The starting design is a 63-residue minibinder against the bacterial flagellar assembly factor FliW.

Target sequence: MVIATKHFGEIELEEDKILTFDHGIFGFEDCKRYTILYDGEDENSSVISWLQSLDEVSLALPIIQPSHVIDQYNPVIEDELLVSLGDIKEENIVVFLTLTVPSDLTKMTTNLKAPFIINTANKKGCQVVVEDPMFVVKYPVYEKFQNRAKKEDGEC

Starting design: PSRREEVRELAEDFAEKHGSKQAEELLEMLEGVSEEDSRIIKQLMILLMIQYGVTVNGFRQFN

Structure prediction before any mutation:
């Protein structure tokens, strides 16, 4: 099956890599089918990926795993918020955070308050709001990317 | 060709075509990174290209 996406052209889909968000995501509750796309290199070293809707081809959210931007992301999430994920085993859970990318990339933030939780065993996902006030909606991340890439001051 | 060279060509072509100061800044960062870390520079370039409405090919599904 092939889907024509707005940003990434035509993607040949494997059915077992399609994610189902039974309740959609915030702001797009009617879009329930997604897949995660990356730039075609080794997926294990990918820092930024994209959550691509299969119901609205123009909808693709940049996402990142928390370990790339914050050392310990351990929100307490009520079990009732995760019912749509079915049978949960810790080794099958993956967490992603959205990136908000303004025109000035240096102002890029990630939303620590509204993670995506994905059960890889059954390909179910959900988005939840975490209540701890320590987790903010606009957590700056560009300096994290700069520090990964930067030598000393880089001036010659 | 190394990833660094591929990313350099991508950023140079984009900066020239669109007059993008941000692509020039990414080129400067690229010169300072390891070959391994050039991947994050590539992905920042992809974010920039999407903002300009440029289609980016070669994407695959994550396992």
């Amino acid at each position: 099956m092939v889907i024509a996406t707005k940003h990434f052209g035509e993607i040949e889909l494997e059915e077992d890599k399609i994610l189902t968000f039974d309740h959609g995501i915030f702001g797009f509750e009617d879009c329930k089918r997604y897949t995660i796309l990356y730039d075609g290199e080794d997926e294990n070293s990918s820092v930024i990926s994209w959550l691509q809707s299969l119901d609205e081809v123009s909808l693709a959210l940049p996402i990142i795993q928390p370990s790339h931007v914050i050392d310990q992301y351990n929100p307490v999430i009520e079990d009732e918020l995760l019912v749509s994920l079915g049978d949960i085993k810790e080794e099958n859970i993956v967490v992603f955070l959205t990136l908000t990318v303004p025109s000035d990339l240096t102002k890029m933030t990630t939303n620590l308050k509204a993670p995506f939780i994905i059960n890889t065993a059954n390909k179910k996902g959900c988005q939840v709001v975490v209540e701890d006030p320590m987790f903010v909606v606009k957590y700056p991340v560009y300096e994290k990317f700069q520090n990964r890439a930067k030598k000393e001051d880089g001036e010659c | 060709p190394s990833r660094r060279e591929e990313v350099r060509e991508l950023a140079e072509d984009f900066a020239e075509k669109h007059g993008s100061k941000q692509a020039e800044e990414l080129l400067e960062m690229l010169e300072g990174v390891s070959e391994e870390d050039s991947r994050i520079i590539k992905q920042l370039m992809i974010l920039l290209m999407i903002q300009y409405g440029v289609t980016v090919n070669g994407f695959r599904q994550f396992n």

The binder's third helix supplies much of the interface. Its Gln43 hydrogen-bonds to the target backbone, while its Leu47 and Ile50 rest against target Trp50. The binder's tail then pairs, backbone to backbone, with target Ile36 and Tyr38. All structures and effects on binding here are computed, not measured, and reflect how a structure prediction model judges the interface.

## Round 1: positions 3, 32, 43, 47

Changing binder arginine 3 to glycine, glycine 32 to lysine, glutamine 43 to isoleucine and leucine 47 to isoleucine greatly reduces predicted binding. The binder loses a salt bridge to target Glu41 and all the hydrogen bonds from position 43, which isoleucine's side chain cannot make. Its Ile47 also misses target Ile48 and Met108.

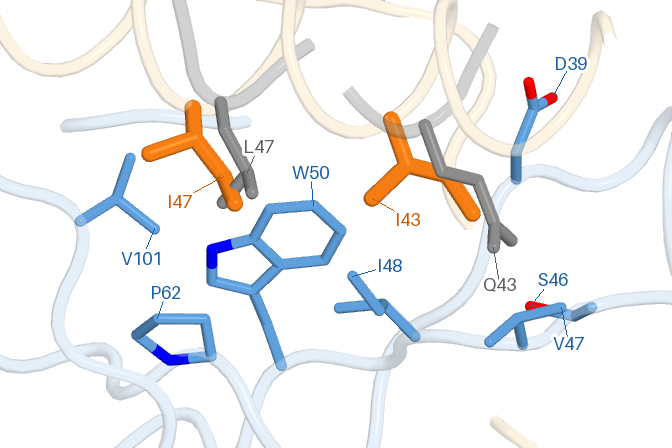
Glutamine 43 to isoleucine and leucine 47 to isoleucine near target Ile48 and Trp50, with old side chains gray, new ones orange and target residues blue. The close-ups each come from a single predicted structure, whose polar contacts are dashed; the text counts only contacts that most of the models share.

## Round 2: positions 42, 60, 63

With lysine 42 to arginine, arginine 60 to proline and asparagine 63 to aspartate, the variant scores below the start, which remains the working design. Binder Pro60 preserves the backbone pairing, but Asp63 loses the hydrogen bond to target Lys17 and brings a negative charge near target Glu43, a plausible repulsion.

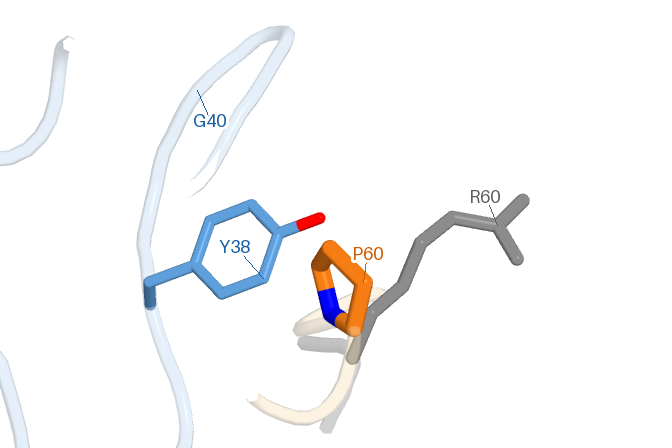
Arginine 60 to proline beside target Tyr38 and Gly40.

## Round 3: positions 43, 50, 61, 62

The predicted effect of glutamine 43 to arginine, isoleucine 50 to tyrosine, glutamine 61 to tyrosine and phenylalanine 62 to aspartate is strongly negative. The binder cannot be placed reliably, so contacts offer no explanation.

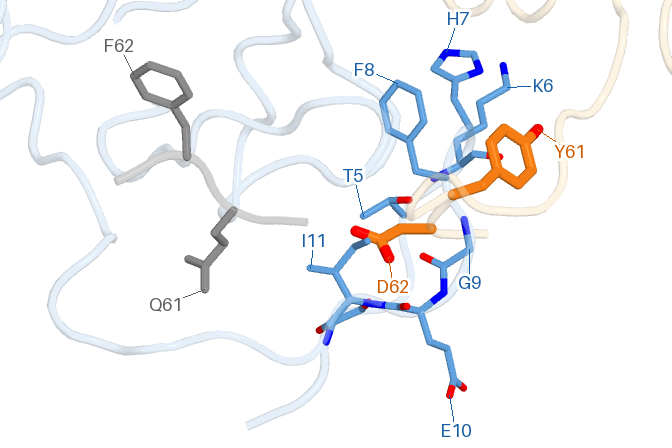
Glutamine 61 to tyrosine and phenylalanine 62 to aspartate, laid onto the earlier pose, with target His7 and Phe8.

## Round 4: positions 29, 46, 62, 63

Methionine 29 to valine, isoleucine 46 to lysine, phenylalanine 62 to leucine and asparagine 63 to tyrosine together reduce predicted binding. Binder Lys46 trades packing against target Trp50 for salt bridges to target Asp39 and Glu41. These apparently do not offset the losses, which include the hydrogen bonds from binder position 63 and most packing from position 29.

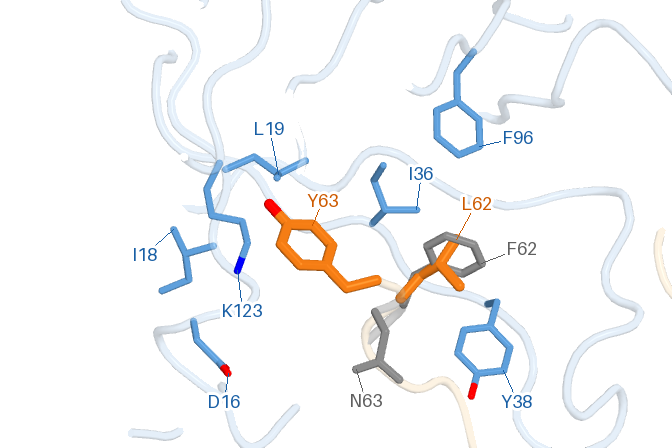
Asparagine 63 to tyrosine and phenylalanine 62 to leucine near target Leu19, Ile36 and Tyr38.

## Round 5: positions 43, 50, 62

Glutamine 43 to glutamate, isoleucine 50 to valine and phenylalanine 62 to leucine together improve predicted binding, and all enter the working design. Binder Glu43 loses the hydrogen bond to target Asp39 but keeps those to target Ser46, Val47 and Ile48. A carboxylate accepts hydrogen bonds well from hydroxyls and backbone amides, which may suit this site. The smaller binder Val50 and Leu62 retain their predecessors' partners.

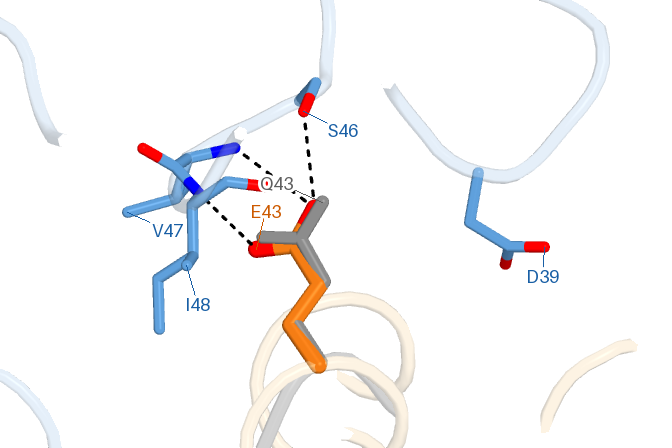
Glutamine 43 to glutamate beside target Ser46, Val47 and Ile48.

## Round 6: positions 47, 51, 56

A variant carrying leucine 47 to isoleucine, glutamine 51 to leucine and valine 56 to isoleucine scores below the working design. Binder Ile47 no longer reaches target Pro62 or Met108, and nonpolar Leu51 gives up hydrogen bonds to the backbone of target Val101 and Pro102. Either loss could matter.

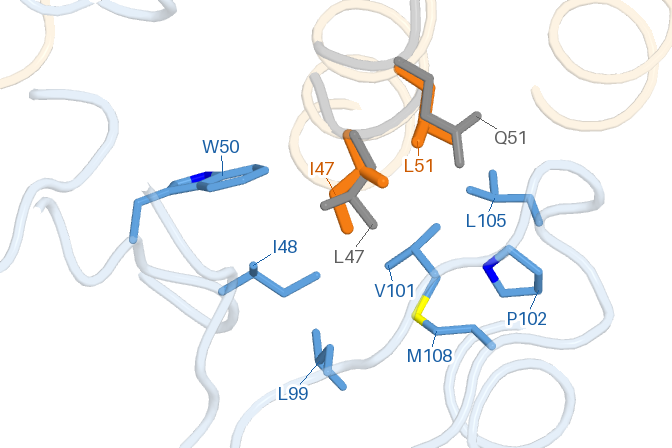
Leucine 47 to isoleucine and glutamine 51 to leucine near target Val101, Pro102 and Met108.

## Round 7: positions 46, 50

For isoleucine 46 to arginine with valine 50 to glycine, the predicted effect is strongly negative. No dependable pose emerges. Glycine removes the side chain that met target His7, Phe8 and Trp50, and may also destabilize the helix.

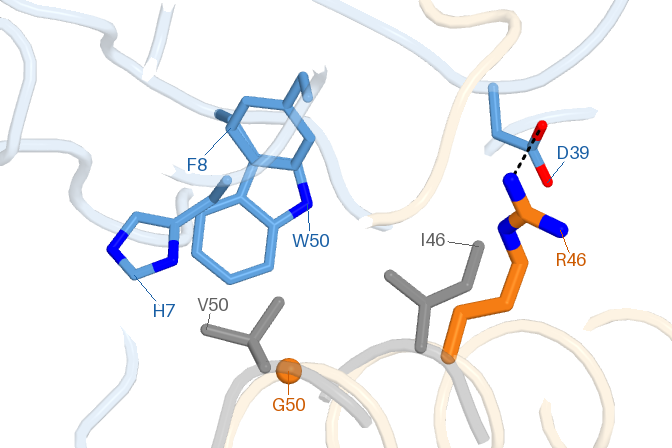
Valine 50 to glycine and isoleucine 46 to arginine, with target Phe8, Asp39 and Trp50.

## Round 8: positions 39, 56, 59

Arginine 39 to glutamine, valine 56 to proline and phenylalanine 59 to methionine leave predicted binding essentially unchanged, and are not kept. Binder Met59 touches the same five residues as phenylalanine. Binder Pro56, lacking an amide hydrogen, loses the backbone bond to target His7 but gains contact with target Phe8.

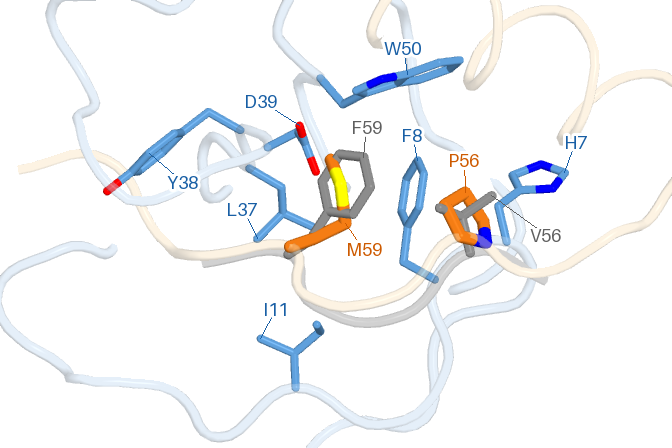
Phenylalanine 59 to methionine and valine 56 to proline near target His7, Phe8 and Leu37.

## Round 9: positions 33, 43, 56, 61

Combining valine 33 to tyrosine, glutamate 43 to tryptophan, valine 56 to glutamate and glutamine 61 to glutamate sharply reduces predicted binding. The pose is too uncertain to read, though tryptophan probably cannot reproduce the hydrogen bonds of binder Glu43.

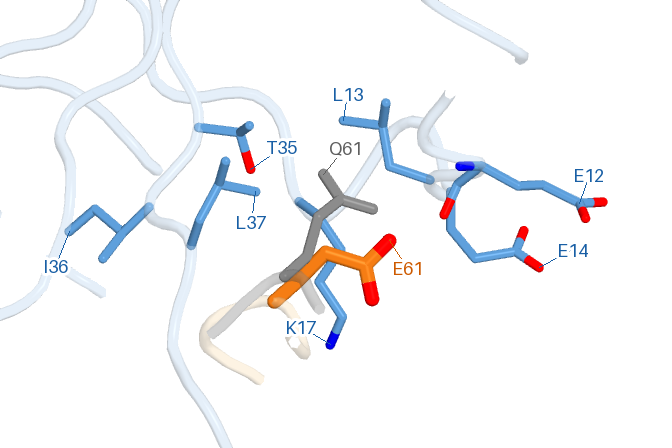
Glutamine 61 to glutamate, with target Leu13, Glu14 and Lys17.

## Round 10: positions 47, 61

Leucine 47 to methionine with glutamine 61 to tyrosine scores far below the working design. Binder Met47 exchanges target Met108 for Leu99. Binder Tyr61 bonds to the backbone of target Glu12 instead of to Glu14 and Thr35, and binder Asn63 loses contacts with target Glu43, suggesting that the ring shifts the tail.

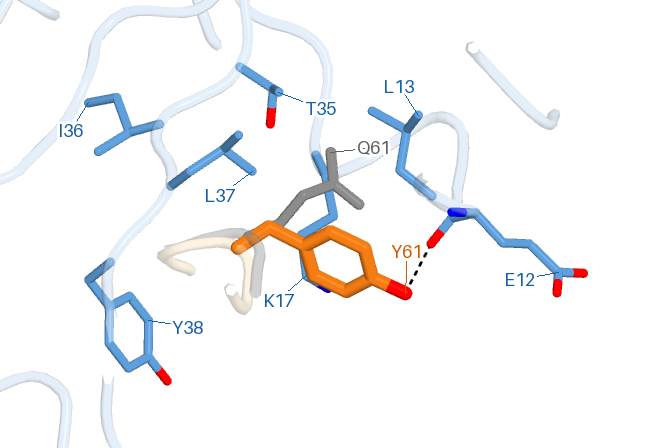
Glutamine 61 to tyrosine beside target Glu12, Leu13 and Lys17.

## Round 11: positions 33, 50

Valine 33 to phenylalanine and valine 50 to glutamine have a negative predicted effect. Binder Phe33 loses the contact with target Ala149. Binder Gln50 hydrogen-bonds to target Trp50 but leaves target Phe8, and a polar amide may be a poor match for this aromatic patch.

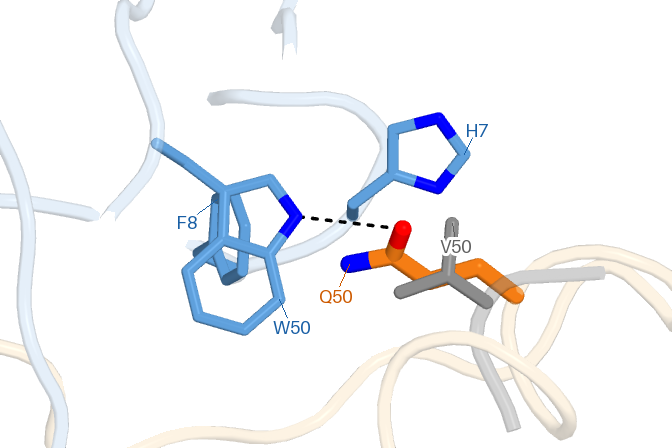
Valine 50 to glutamine among target His7, Phe8 and Trp50.

## Round 12: positions 59, 61

Phenylalanine 59 to methionine and glutamine 61 to valine have a positive predicted effect, and both are carried forward. Binder Met59 again preserves the existing contacts. Binder Val61 gives up two hydrogen bonds yet still lies against target Leu13 and Lys17, so compact nonpolar packing may suffice there. Neither substitution is tested alone.

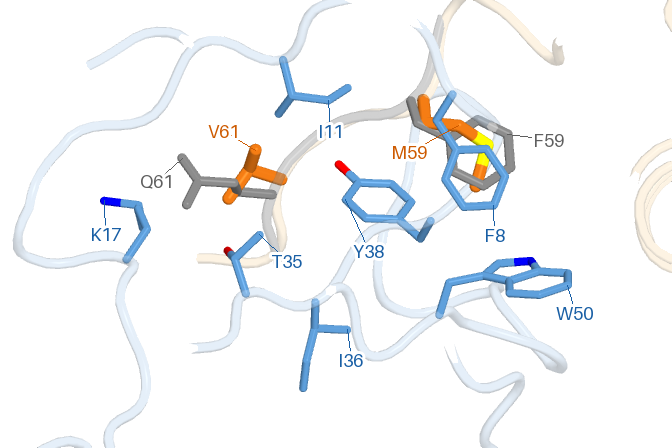
Glutamine 61 to valine and phenylalanine 59 to methionine near target Phe8, Lys17 and Tyr38.

## Round 13: positions 47, 50, 61

After leucine 47 to phenylalanine, valine 50 to phenylalanine and valine 61 to tyrosine, predicted binding is greatly reduced. Binder Phe47 loses target Ile48 and Met108, and binder Phe50 loses target Phe8. Although the new tyrosine touches more residues than valine did, the three rings may be too bulky to seat together.

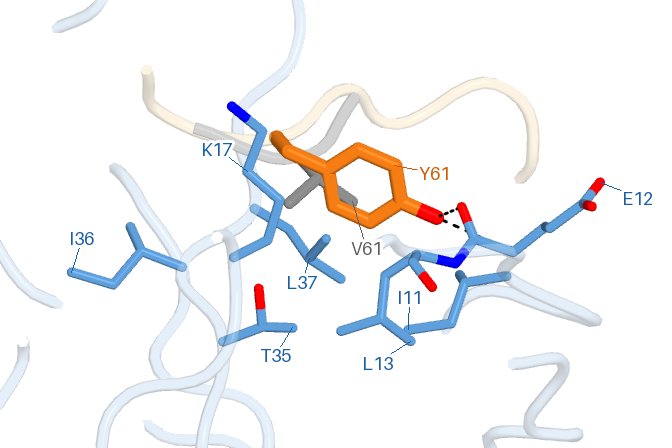
Valine 61 to tyrosine beside target Ile11, Glu12 and Leu13.

## Round 14: positions 33, 39, 61

With valine 33 to tyrosine, arginine 39 to glutamine and valine 61 to histidine, the variant scores below the working design. Binder Gln39 loses target Ser45 and Ser46, while binder Tyr33 and His61 both add hydrogen bonds. These mixed changes do not clearly explain the result.

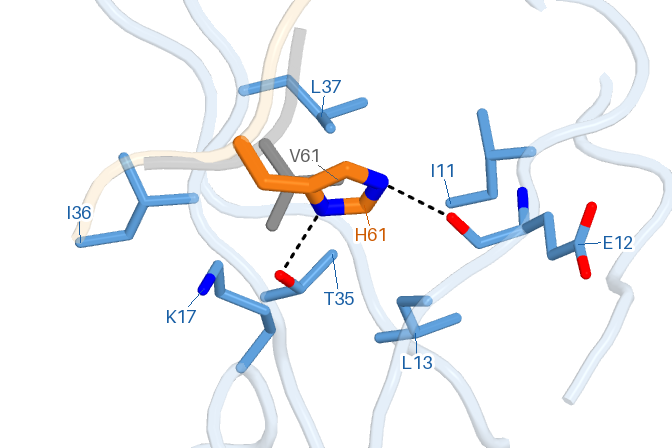
Valine 61 to histidine beside target Glu12, Leu13 and Thr35.

## Round 15: positions 56, 60, 61

The predicted effect of valine 56 to glycine, arginine 60 to glutamine and valine 61 to glutamine is strongly negative. Binder Gln61 recovers its original hydrogen bonds, but Gly56 has no side chain to lay against target Phe8. That loss and a more flexible tail may contribute.

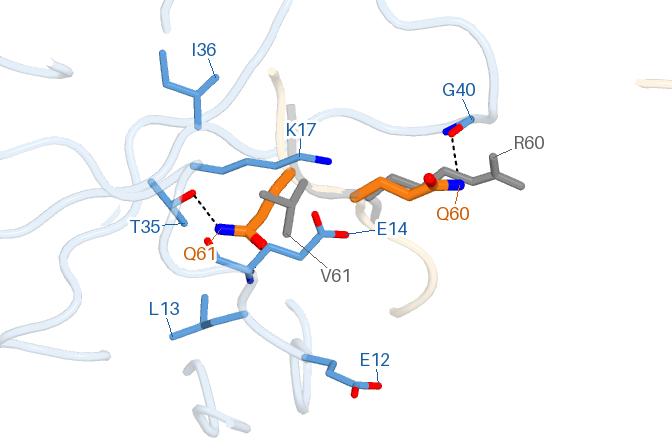
Valine 61 to glutamine and arginine 60 to glutamine near target Glu14, Thr35 and Gly40.

## Round 16: positions 32, 39, 46, 60

With glycine 32 to lysine, arginine 39 to leucine, isoleucine 46 to asparagine and arginine 60 to aspartate, the variant scores above the working design and replaces it. Binder Lys32 rests on target Ala149, and binder Asp60 maintains the backbone pairing. Target Asp39 now receives packing from binder Leu39 and a hydrogen bond from binder Asn46. A neutral amide may suit this acidic neighbor, but the four substitutions share the credit.

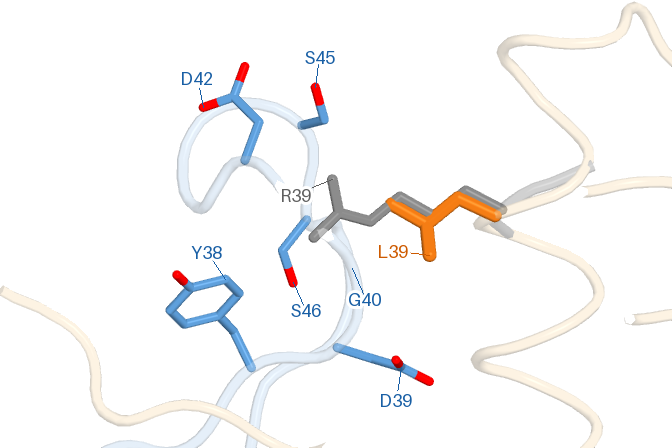
Arginine 39 to leucine beside target Asp39 and Ser45.

## Round 17: positions 40, 44, 51, 56

Isoleucine 40 to arginine, leucine 44 to tryptophan, glutamine 51 to methionine and valine 56 to serine severely reduce predicted binding. No reliable placement is found. Binder Ile40 and Leu44 had both packed against target Phe145, where charge or extra bulk may be hard to accommodate.

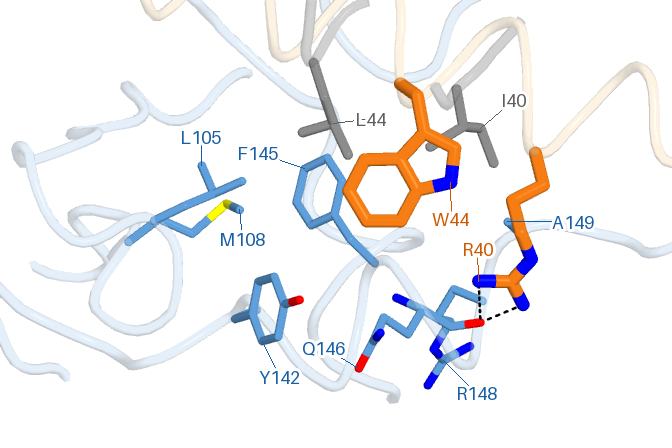
Leucine 44 to tryptophan and isoleucine 40 to arginine, with target Tyr142, Phe145 and Arg148.

## What FliW wants from a binder

The best design is that of round 16, which also carries the substitutions from rounds 5 and 12. It scores far above the start, and its interface is predicted with confidence.

Final design: PSRREEVRELAEDFAEKHGSKQAEELLEMLEKVSEEDSLIIKELMNLLMVQYGVTVNGMDVLN

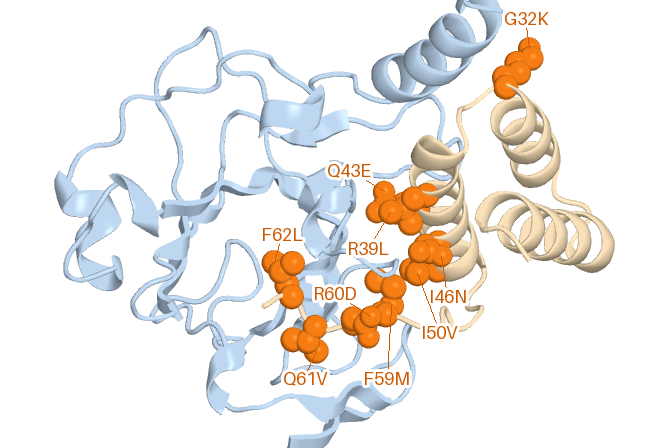
The final complex, with the target pale blue, the binder pale orange and side chains that differ from the start as orange spheres.

Because substitutions always come in groups, preferences at single positions are inferences. On the binder's third helix, the predictions favor leucine at 47, since every replacement loses target Met108, and a modest aliphatic side chain such as valine at 50. They favor hydrogen bonds to the target backbone from binder Glu43 and Gln51. The best design also keeps aliphatic residues at 40 and 44 against target Phe145, and sets its Leu39 and Asn46 beside target Asp39.

In the binder's tail, the predictions favor backbone pairing through positions 56, 60 and 62, supported by nonpolar side chains: methionine or phenylalanine at 59, valine at 61, and leucine or phenylalanine at 62. Asparagine at 63 adds hydrogen bonds at the tip.

The predictions disfavor variants with rings at binder positions 33, 47, 50 or 61, glycine at 50 or 56, a positive charge at 46 or a negative one at 63. Extra contacts alone do not ensure improved predicted binding.